The binder covers a patch of a gamma-glutamylcyclotransferase family protein from Streptomyces, made up of a helix, the loop that follows it and neighbouring strands. Charged and aromatic side chains lie together on this surface.

Target sequence: MLFCYGTLQFDAVLMALLGRIPKRVSASAPGYRAAALEDRVYPGLVIGGAADAASGVVLTDLSREEWRILDAFEDDRYDLREVLLSDGASGWAYVWPAGGVRAEDWDAAEFEARHLPTYAARCARLAPKLASGQPKGE

Starting binder, a helical miniprotein of 79 residues: MSIAEEAEELKAEIRRLVEEIRRLVEQLPGSSEEIRRMRRAADLLRVEAEAAEDIEELREDVEALRELLRRVREEVARQ

In silico complex, binder last:
């Protein structure tokens, strides 16, 4: 299962990439924060303080092909890691191991208002290429 | 060996291969984009194995991990 704390929470993005909205459940990742990143409109999951928890959803019924599509879409700088969720289960997440992490948390409402239409349009243009198994551009 | 027994052996082999790749990758420079992609590819193959619908998919996953491990070992040897 995939823990989504950022842009994969939006229906428009999932529809553009996968052509469906996978089954999902609300979840959080204690000890993490969904941080704003320098020069990117999408967030990174980073270790936070003991009182922090990143909110999101878990996608529970992804097929093998859907996993490949999402992985091919995600920024190369993410690492795919297991994280402990608030219900005691583990989920996979794209964590951000690099620098360029801002002090503020990523603002999902601001992303939706200002960036989502353009972002979803990009996802839709990339989706046929990702579904064919072709790598995202260099 | 039954199909069910083979499937469990393949899943166990997948776990061993992924752990070995992760251990070796820790010996490499952490800033290399190619090394990060190798580690991520191993983790994705483990995830895909969890979604496998038949034993042939598990066999394919093992072969992909063996090839990836060979590449990681070659990279470690260059260090």
């Amino acid at each position: 299962m995939l823990f989504c704390y950022g842009t994969l929470q939006f229906d428009a993005v999932l529809m553009a990439l996968l052509g469906r909205i996978p089954k999902r459940v609300s979840a959080s990742a204690p000890g993490y924060r969904a941080a704003a990143l320098e020069d990117r409109v999408y967030p990174g999951l980073v270790i936070g303080g003991a009182a922090d928890a990143a909110s999101g959803v878990v996608l529970t019924d992804l097929s093998r092909e859907e996993w490949r599509i999402l992985d091919a879409f995600e920024d190369d700088r993410y690492d795919l890691r297991e994280v402990l969720l608030s219900d005691g289960a583990s989920g996979w997440a794209y964590v951000w191991p690099a620098g360029g992490v801002r002090a503020e948390d990523w603002d999902a409402a601001e992303f939706e208002a200002r960036h989502l239409p353009t972002y979803a349009a990009r996802c839709a243009r990339l989706a046929p290429k990702l579904a064919s198994g072709q790598p995202k551009g260099e | 060996m039954s199909i069910a027994e083979e499937a469990e052996e393949l899943k166990a082999e997948i776990r061993r291969l992924v752990e070995e790749i992760r251990r070796l990758v820790e010996q490499l420079p952490g800033s290399s984009e190619e090394i990060r992609r190798m580690r991520r590819a191993a983790d994705l193959l483990r995830v895909e194995a969890e979604a496998a619908e038949d034993i042939e998919e598990l066999r394919e996953d093992v072969e992909a991990l063996r090839e990836l491990l060979r590449r990681v070992r070659e990279e470690v040897a260059r260090q």

Every structure here is generated by a model, and every effect on binding is predicted by scoring those structures, with nothing measured. Each candidate makes one or more swaps in the binder and is compared with the working design, the best so far.

Q: In the starting binder, Arg40 pairs with the target's Asp71, touches Tyr94 and hydrogen-bonds to the backbone of Asp71, Glu74, Asp75 and Tyr78. Binder Glu48 pairs with the target's Arg64 and Arg68, and binder Glu57 with Arg64. How does R40Q+E48A+E57A fare?

A: It is a far poorer predicted binder. The model cannot place it reliably, so there are no new contacts to read. Removing charge pairs from both ends of the site at once is a plausible cause, but no single swap can be blamed.

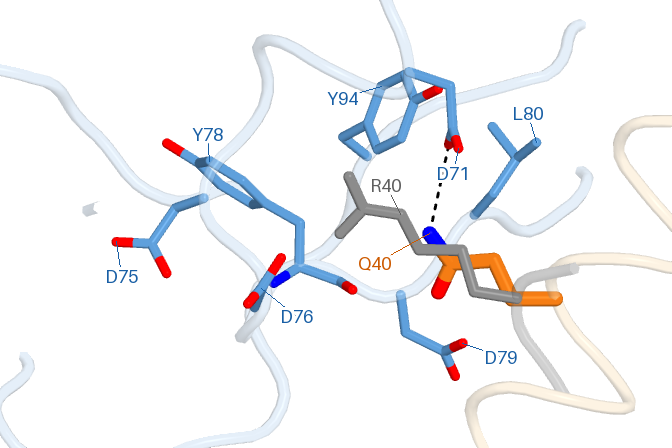
R40Q is shown near target Asp71, Asp75 and Tyr78, with the old side chain gray, the new one orange and target residues blue. Dashes in these pictures mark polar contacts in a single prediction; the discussion ignores those that don't recur across predictions.

Q: Glu33, in the binder's second helix, sits close to the target's Asp76, which is also negative. What does E33K do?

A: The candidate ranks better and becomes the working design. Lys33 rests against Asp76 and forms a salt bridge with it, so the gain probably comes from turning repulsion into attraction.

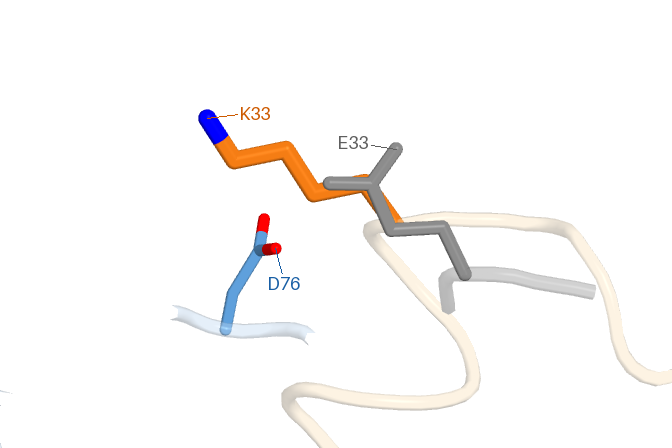
E33K is shown beside target Asp76.

Q: Binder Lys33 pairs with the target's Asp76, while Ala52, in a binder loop, grazes the target's Arg64. What comes of K33R+A52R?

A: By the score, it is inferior. Arg33 keeps the salt bridge but fits less snugly, and Arg52 puts a positive charge near Arg64. Binder Glu48 and Glu57 also lose some contact with that arginine, suggesting that the added charge unsettles this end of the site.

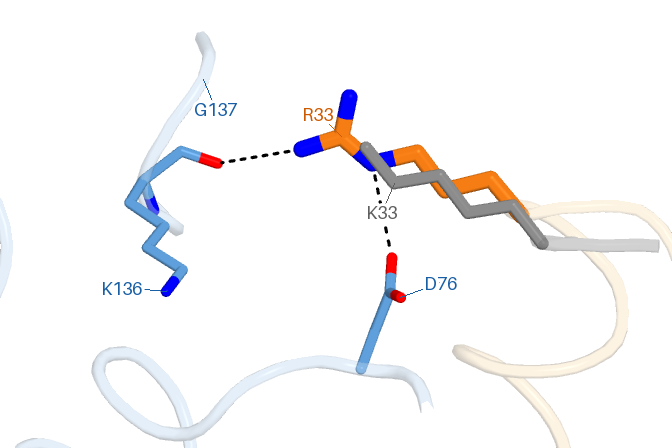
K33R is shown with target Asp76, Lys136 and Gly137.

Q: Binder Arg36 pairs with the target's Asp76, bonds to its backbone and touches Arg77. Binder Arg40 holds the target's Asp71 and the loop after it, and binder Glu60 has no lasting contact. How does R36K+R40K+E60K compare?

A: It ranks worse. Neither Lys36 nor Lys60 engages the target, and Lys40 bonds only to the backbone of target Asp76 and Tyr78, losing the Asp71 salt bridge. Charge alone seems insufficient here: arginine's broad guanidinium group can reach more backbone oxygens at once than lysine's amine.

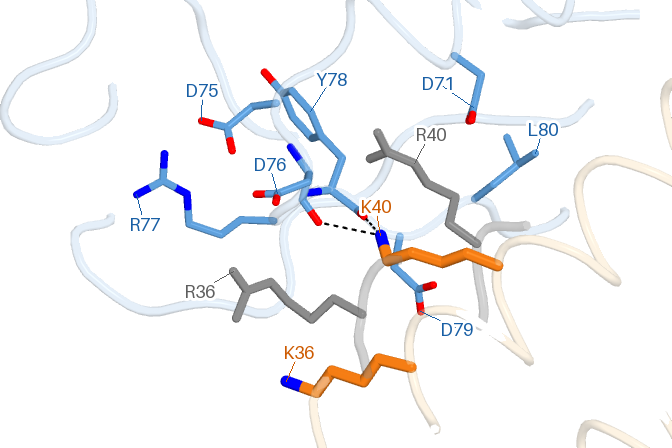
R40K and R36K are shown with target Asp71, Asp76, Arg77 and Tyr78.

Q: The binder's Lys33 pairs with target Asp76, its Glu50 brushes target Trp92, and its Asp61, in the third helix, pairs with target Arg64. Where does K33P+E50M+D61S land?

A: It ranks far worse. None of the new residues keeps a steady contact, so the salt bridges at both positions disappear. Proline may also distort the second helix.

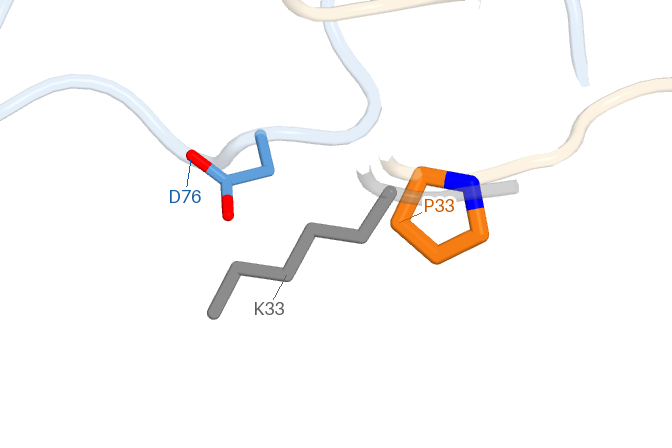
K33P is shown near target Asp76.

Q: Binder Ala49 and Ala52 both lie at the fringe of the target's Arg64, and binder Glu67 makes no steady contact. What is the result of A49Y+A52E+E67L?

A: This is a much poorer predicted binder, and the model finds no dependable placement for it. A bulky tyrosine might crowd the space an alanine filled, but without a reliable structure that is a guess.

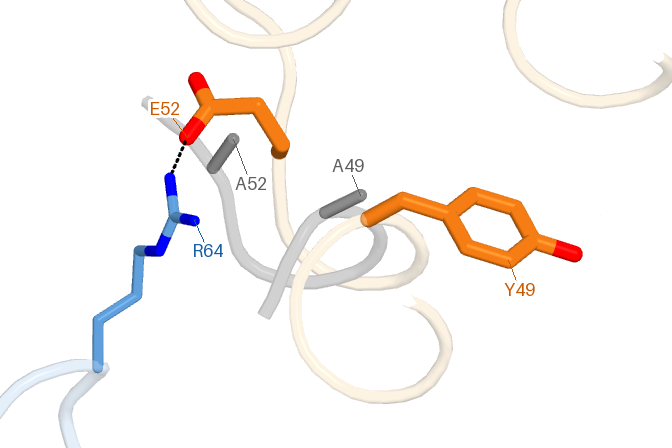
A52E and A49Y are shown near target Arg64.

Q: Binder Val47 lies against the target's Trp67 and Trp92. Binder Ala49 skims the target's Arg64, and binder Leu68 has no regular partner on the target. How does V47T+A49M+L68H do?

A: The candidate is far inferior by the score. Thr47 still touches both tryptophans, while Met49 and His68 engage nothing, so the contacts do not explain the drop. A hydroxyl may suit this greasy spot badly, or losing the leucine may weaken the binder's own fold.

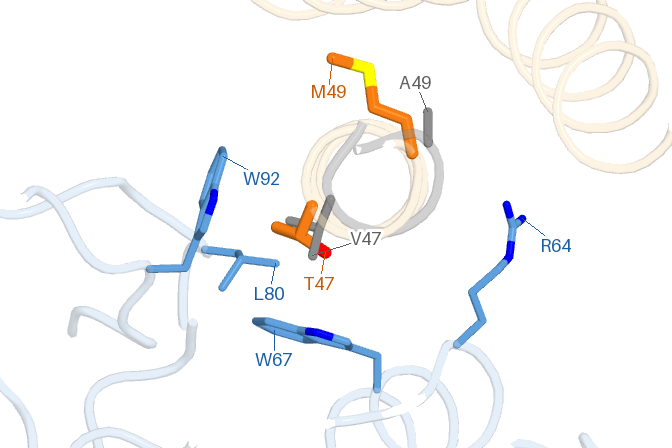
V47T and A49M are shown with target Arg64, Trp67, Leu80 and Trp92.

Q: In the binder's third helix, Glu57 and Asp61 both pair with the target's Arg64, whereas Ala64 has no steady contact. What follows from E57Y+D61M+A64K?

A: A poorer predicted binder results. Tyr57 leans on and hydrogen-bonds to the target's Arg64, but Met61 and Lys64 find no partner, and binder Glu48 loses its hold on target Arg68. Stripping both acids from this helix while adding a lysine probably suits the basic patch poorly.

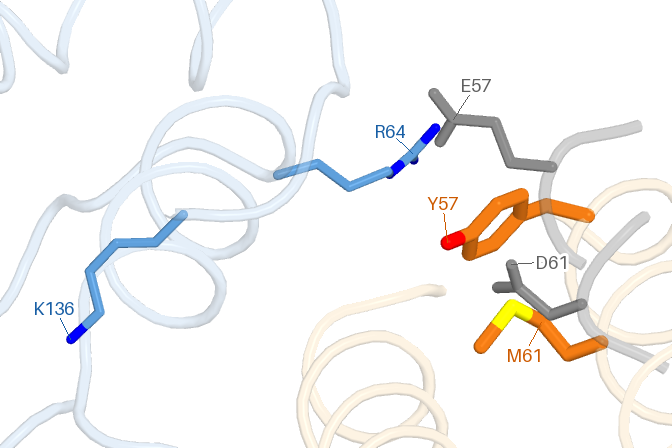
E57Y and D61M are shown with target Arg64 and Lys136.

Q: Binder Lys33 pairs with target Asp76. Binder Glu48 pairs with and lies against target Arg64 and Arg68, and also makes a backbone hydrogen bond with Arg64. What about K33N+E48D?

A: It ranks worse. Asn33 lets go of Asp76, and Asp48 keeps its salt bridge to Arg64 but misses Arg68. Both new side chains are shorter, and either loss of reach could contribute.

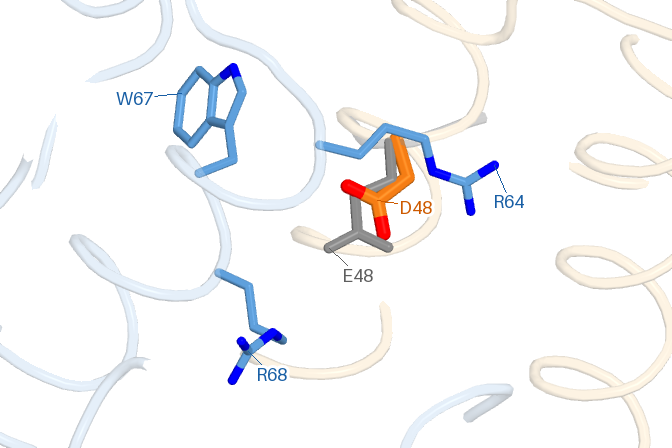
E48D is shown with target Arg64, Trp67 and Arg68.

Q: Leu68 and Arg71, in the binder's third helix, have no steady contact with the target. What happens with L68R+R71A?

A: The score marks it as inferior. The new residues make no steady contact either, so the interface offers no explanation. The cost may lie in how the binder's helices hold together.

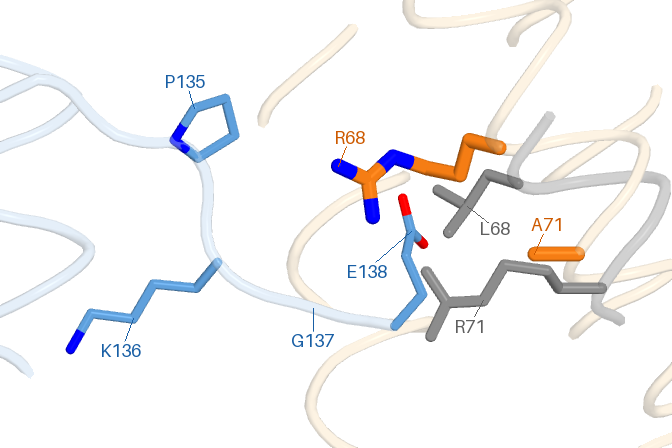
L68R and R71A are shown near target Pro135, Lys136, Gly137 and Glu138.

Q: Binder Arg36 touches the target's Asp76 and Arg77, holding the aspartate by both side chain and backbone. How does R36P perform?

A: It is a poorer predicted binder. Pro36 keeps none of these contacts. Proline also lacks the backbone NH that a helix uses, so the loss may reflect helix strain as well as the missing arginine.

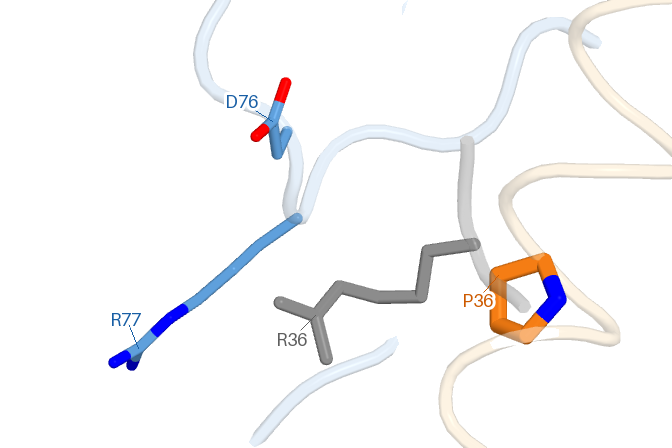
R36P is shown with target Asp76 and Arg77.

Q: Binder Glu34 has no lasting contact, Glu48 pairs with the target's Arg64 and Arg68, and Glu57 pairs with that same Arg64. What does E34K+E48I+E57Q bring?

A: It is superior by the score, and all three swaps enter the working design. Ile48 nestles against the target's Arg64 and Trp67, Gln57 still touches Arg64, and Lys34 stays clear of the target. Nonpolar contact with the tryptophan and the arginine's stem may outweigh the lost salt bridges, though the swaps' shares cannot be separated.

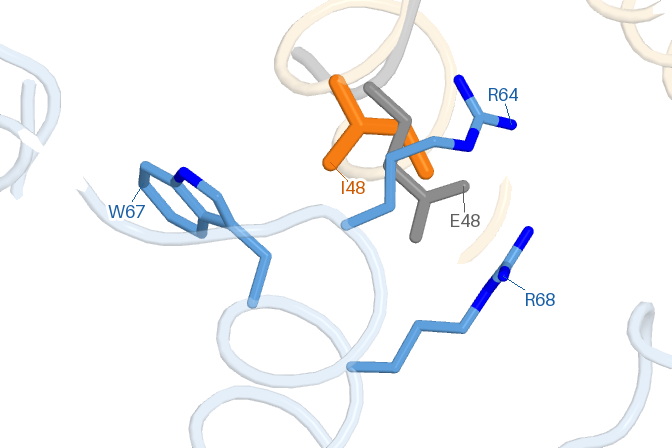
E48I is shown with target Arg64, Trp67 and Arg68.

Q: Binder Ala41 makes no steady contact, Asp43 touches the target's Leu80, and Val47 sits on the target's Trp67, Leu80 and Trp92. How does A41E+D43M+V47A rank?

A: It ranks better and takes over as the working design. Met43 spans the target's Leu80 and Trp92, Ala47 keeps both tryptophans, and Glu41 just reaches target Arg68. Binder Glu50 now touches and hydrogen-bonds to Trp92, despite nearing the like-charged Glu82. Methionine likely suits this nonpolar surface better than aspartate, and alanine may let the helix settle closer, but the credit belongs to the set.

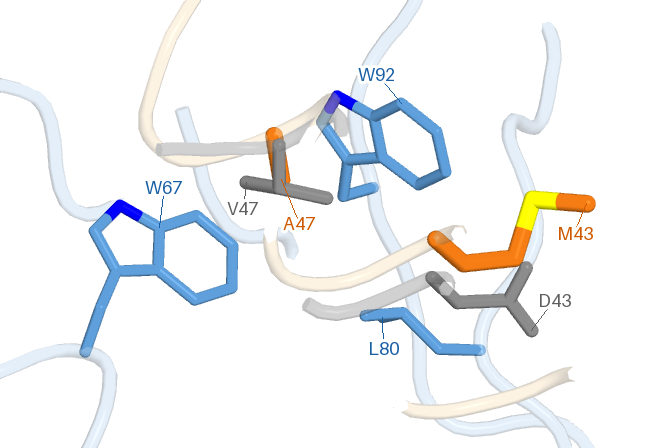
V47A and D43M are shown with target Trp67, Leu80 and Trp92.

Q: The binder's Lys33 pairs with target Asp76, its Leu45 grazes target Arg64 and Arg68, and its Ala47 rests on target Trp67 and Trp92. What is the effect of K33H+L45D+A47L?

A: The candidate is a far poorer predicted binder, with no trustworthy docked position. Leucine may be too large beside the tryptophans, aspartate may destabilise the helix, and histidine is mostly uncharged. These all remain conjectures.

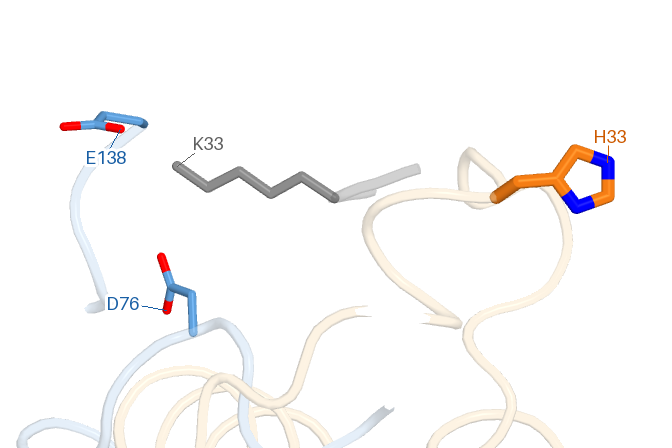
K33H is shown overlaid on the working design's pose, with target Asp76 and Glu138.

Q: Binder Arg36 now only brushes the target's Asp76 and Arg77. Binder Arg40 still holds target Asp71 and the loop backbone, and binder Glu50 bonds to target Trp92. How does R36N+R40M+E50D turn out?

A: It ranks much worse. Asp50 preserves the glutamate's contacts, Asn36 makes none, and Met40 lies on the target's Asp79 and Leu80 instead of gripping the loop. Binder Lys33 also loses Asp76. The likeliest cause is that methionine cannot supply the charge and hydrogen bonds of Arg40, though that swap is not tested alone.

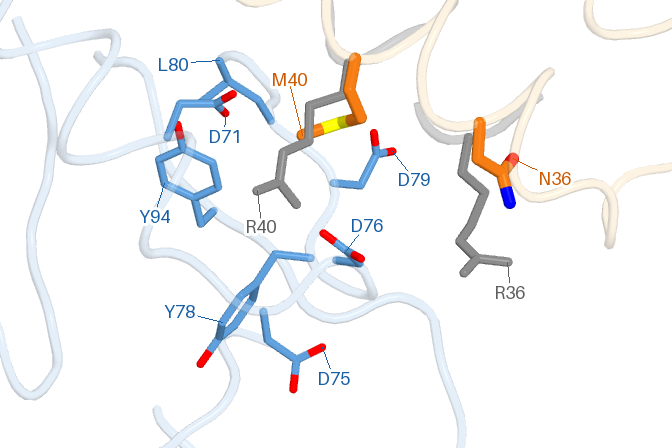
R40M and R36N are shown with target Asp71, Asp76, Asp79 and Leu80.

Q: Binder Lys33 pairs with target Asp76. Binder Arg39 pairs with target Asp79 but sits near Arg81, and binder Arg46 pairs with target Glu82 while touching Trp92. What does K33Q+R39E+R46F change?

A: It ranks about level, and the working design stays. Gln33 bonds to the backbone of Asp76, Glu39 pairs with Arg81, and Phe46 keeps the Trp92 contact. The new interactions seem roughly to offset those given up.

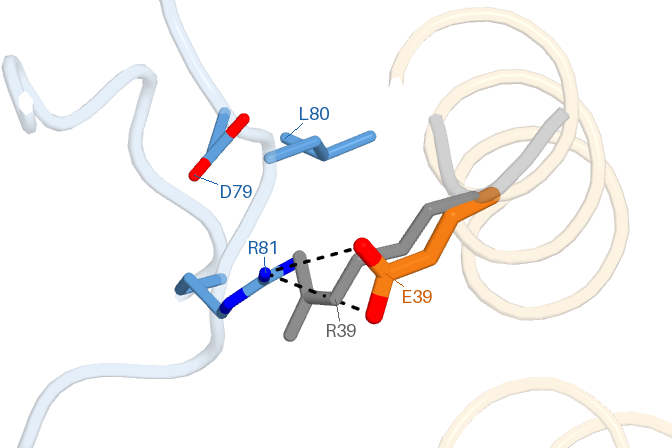
R39E is shown with target Asp79, Leu80 and Arg81.

Q: Neither Glu26, in the binder's first helix, nor Ile35, in its second, has a steady contact with the target. How does E26D+I35L fare?

A: It is a better predicted binder, and both swaps are kept. Neither new residue engages the target, but binder Arg37 gains a salt bridge with target Asp76. A small shift in the helices could be responsible, though the contacts do not show how.

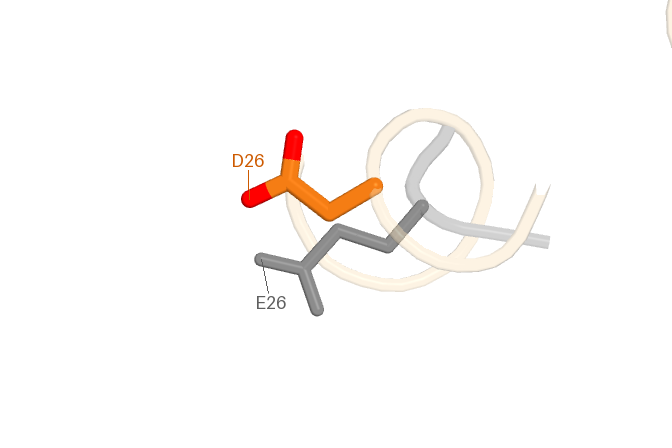
E26D is shown, with no target residue close enough to draw.

This working design is the best overall, ranking far better than the start with a confidently modelled interface. It carries E26D+E33K+E34K+I35L+A41E+D43M+V47A+E48I+E57Q.

Final sequence: MSIAEEAEELKAEIRRLVEEIRRLVDQLPGSSKKLRRMRREAMLLRAIAEAAEDIEQLREDVEALRELLRRVREEVARQ

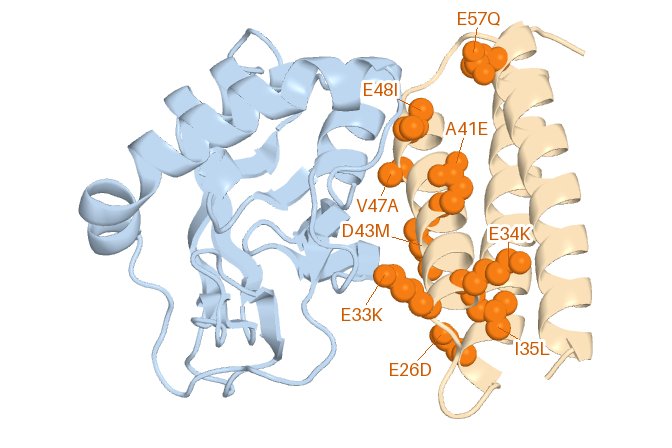
The final complex is shown with the target pale blue, the binder pale orange and side chains that differ from the start as orange spheres.

The predictions favor a binder whose second helix carries most of the interface. At the target's acidic loop, they favor arginine at binder position 40, reaching Asp71 and the backbone, with Lys33 and Arg37 facing Asp76. Against the target's Trp67, Leu80 and Trp92 they favor nonpolar side chains: methionine at 43, leucine at 44, a small alanine at 47 and isoleucine at 48. Around the rim, binder Glu41 and Asp61 pair with target Arg68 and Arg64, Gln57 touches Arg64, and Glu50 bonds to Trp92. Binder Arg39 and Arg46 pair with target Asp79 and Glu82, but appear open to alternatives.

The predictions argue against an acid at binder position 33 and proline at 36. Candidates that replace the binder's Arg40, Asp61 or Leu68, enlarge Ala49 or put a charge at position 52 also rank lower, although those warnings rest on combined swaps.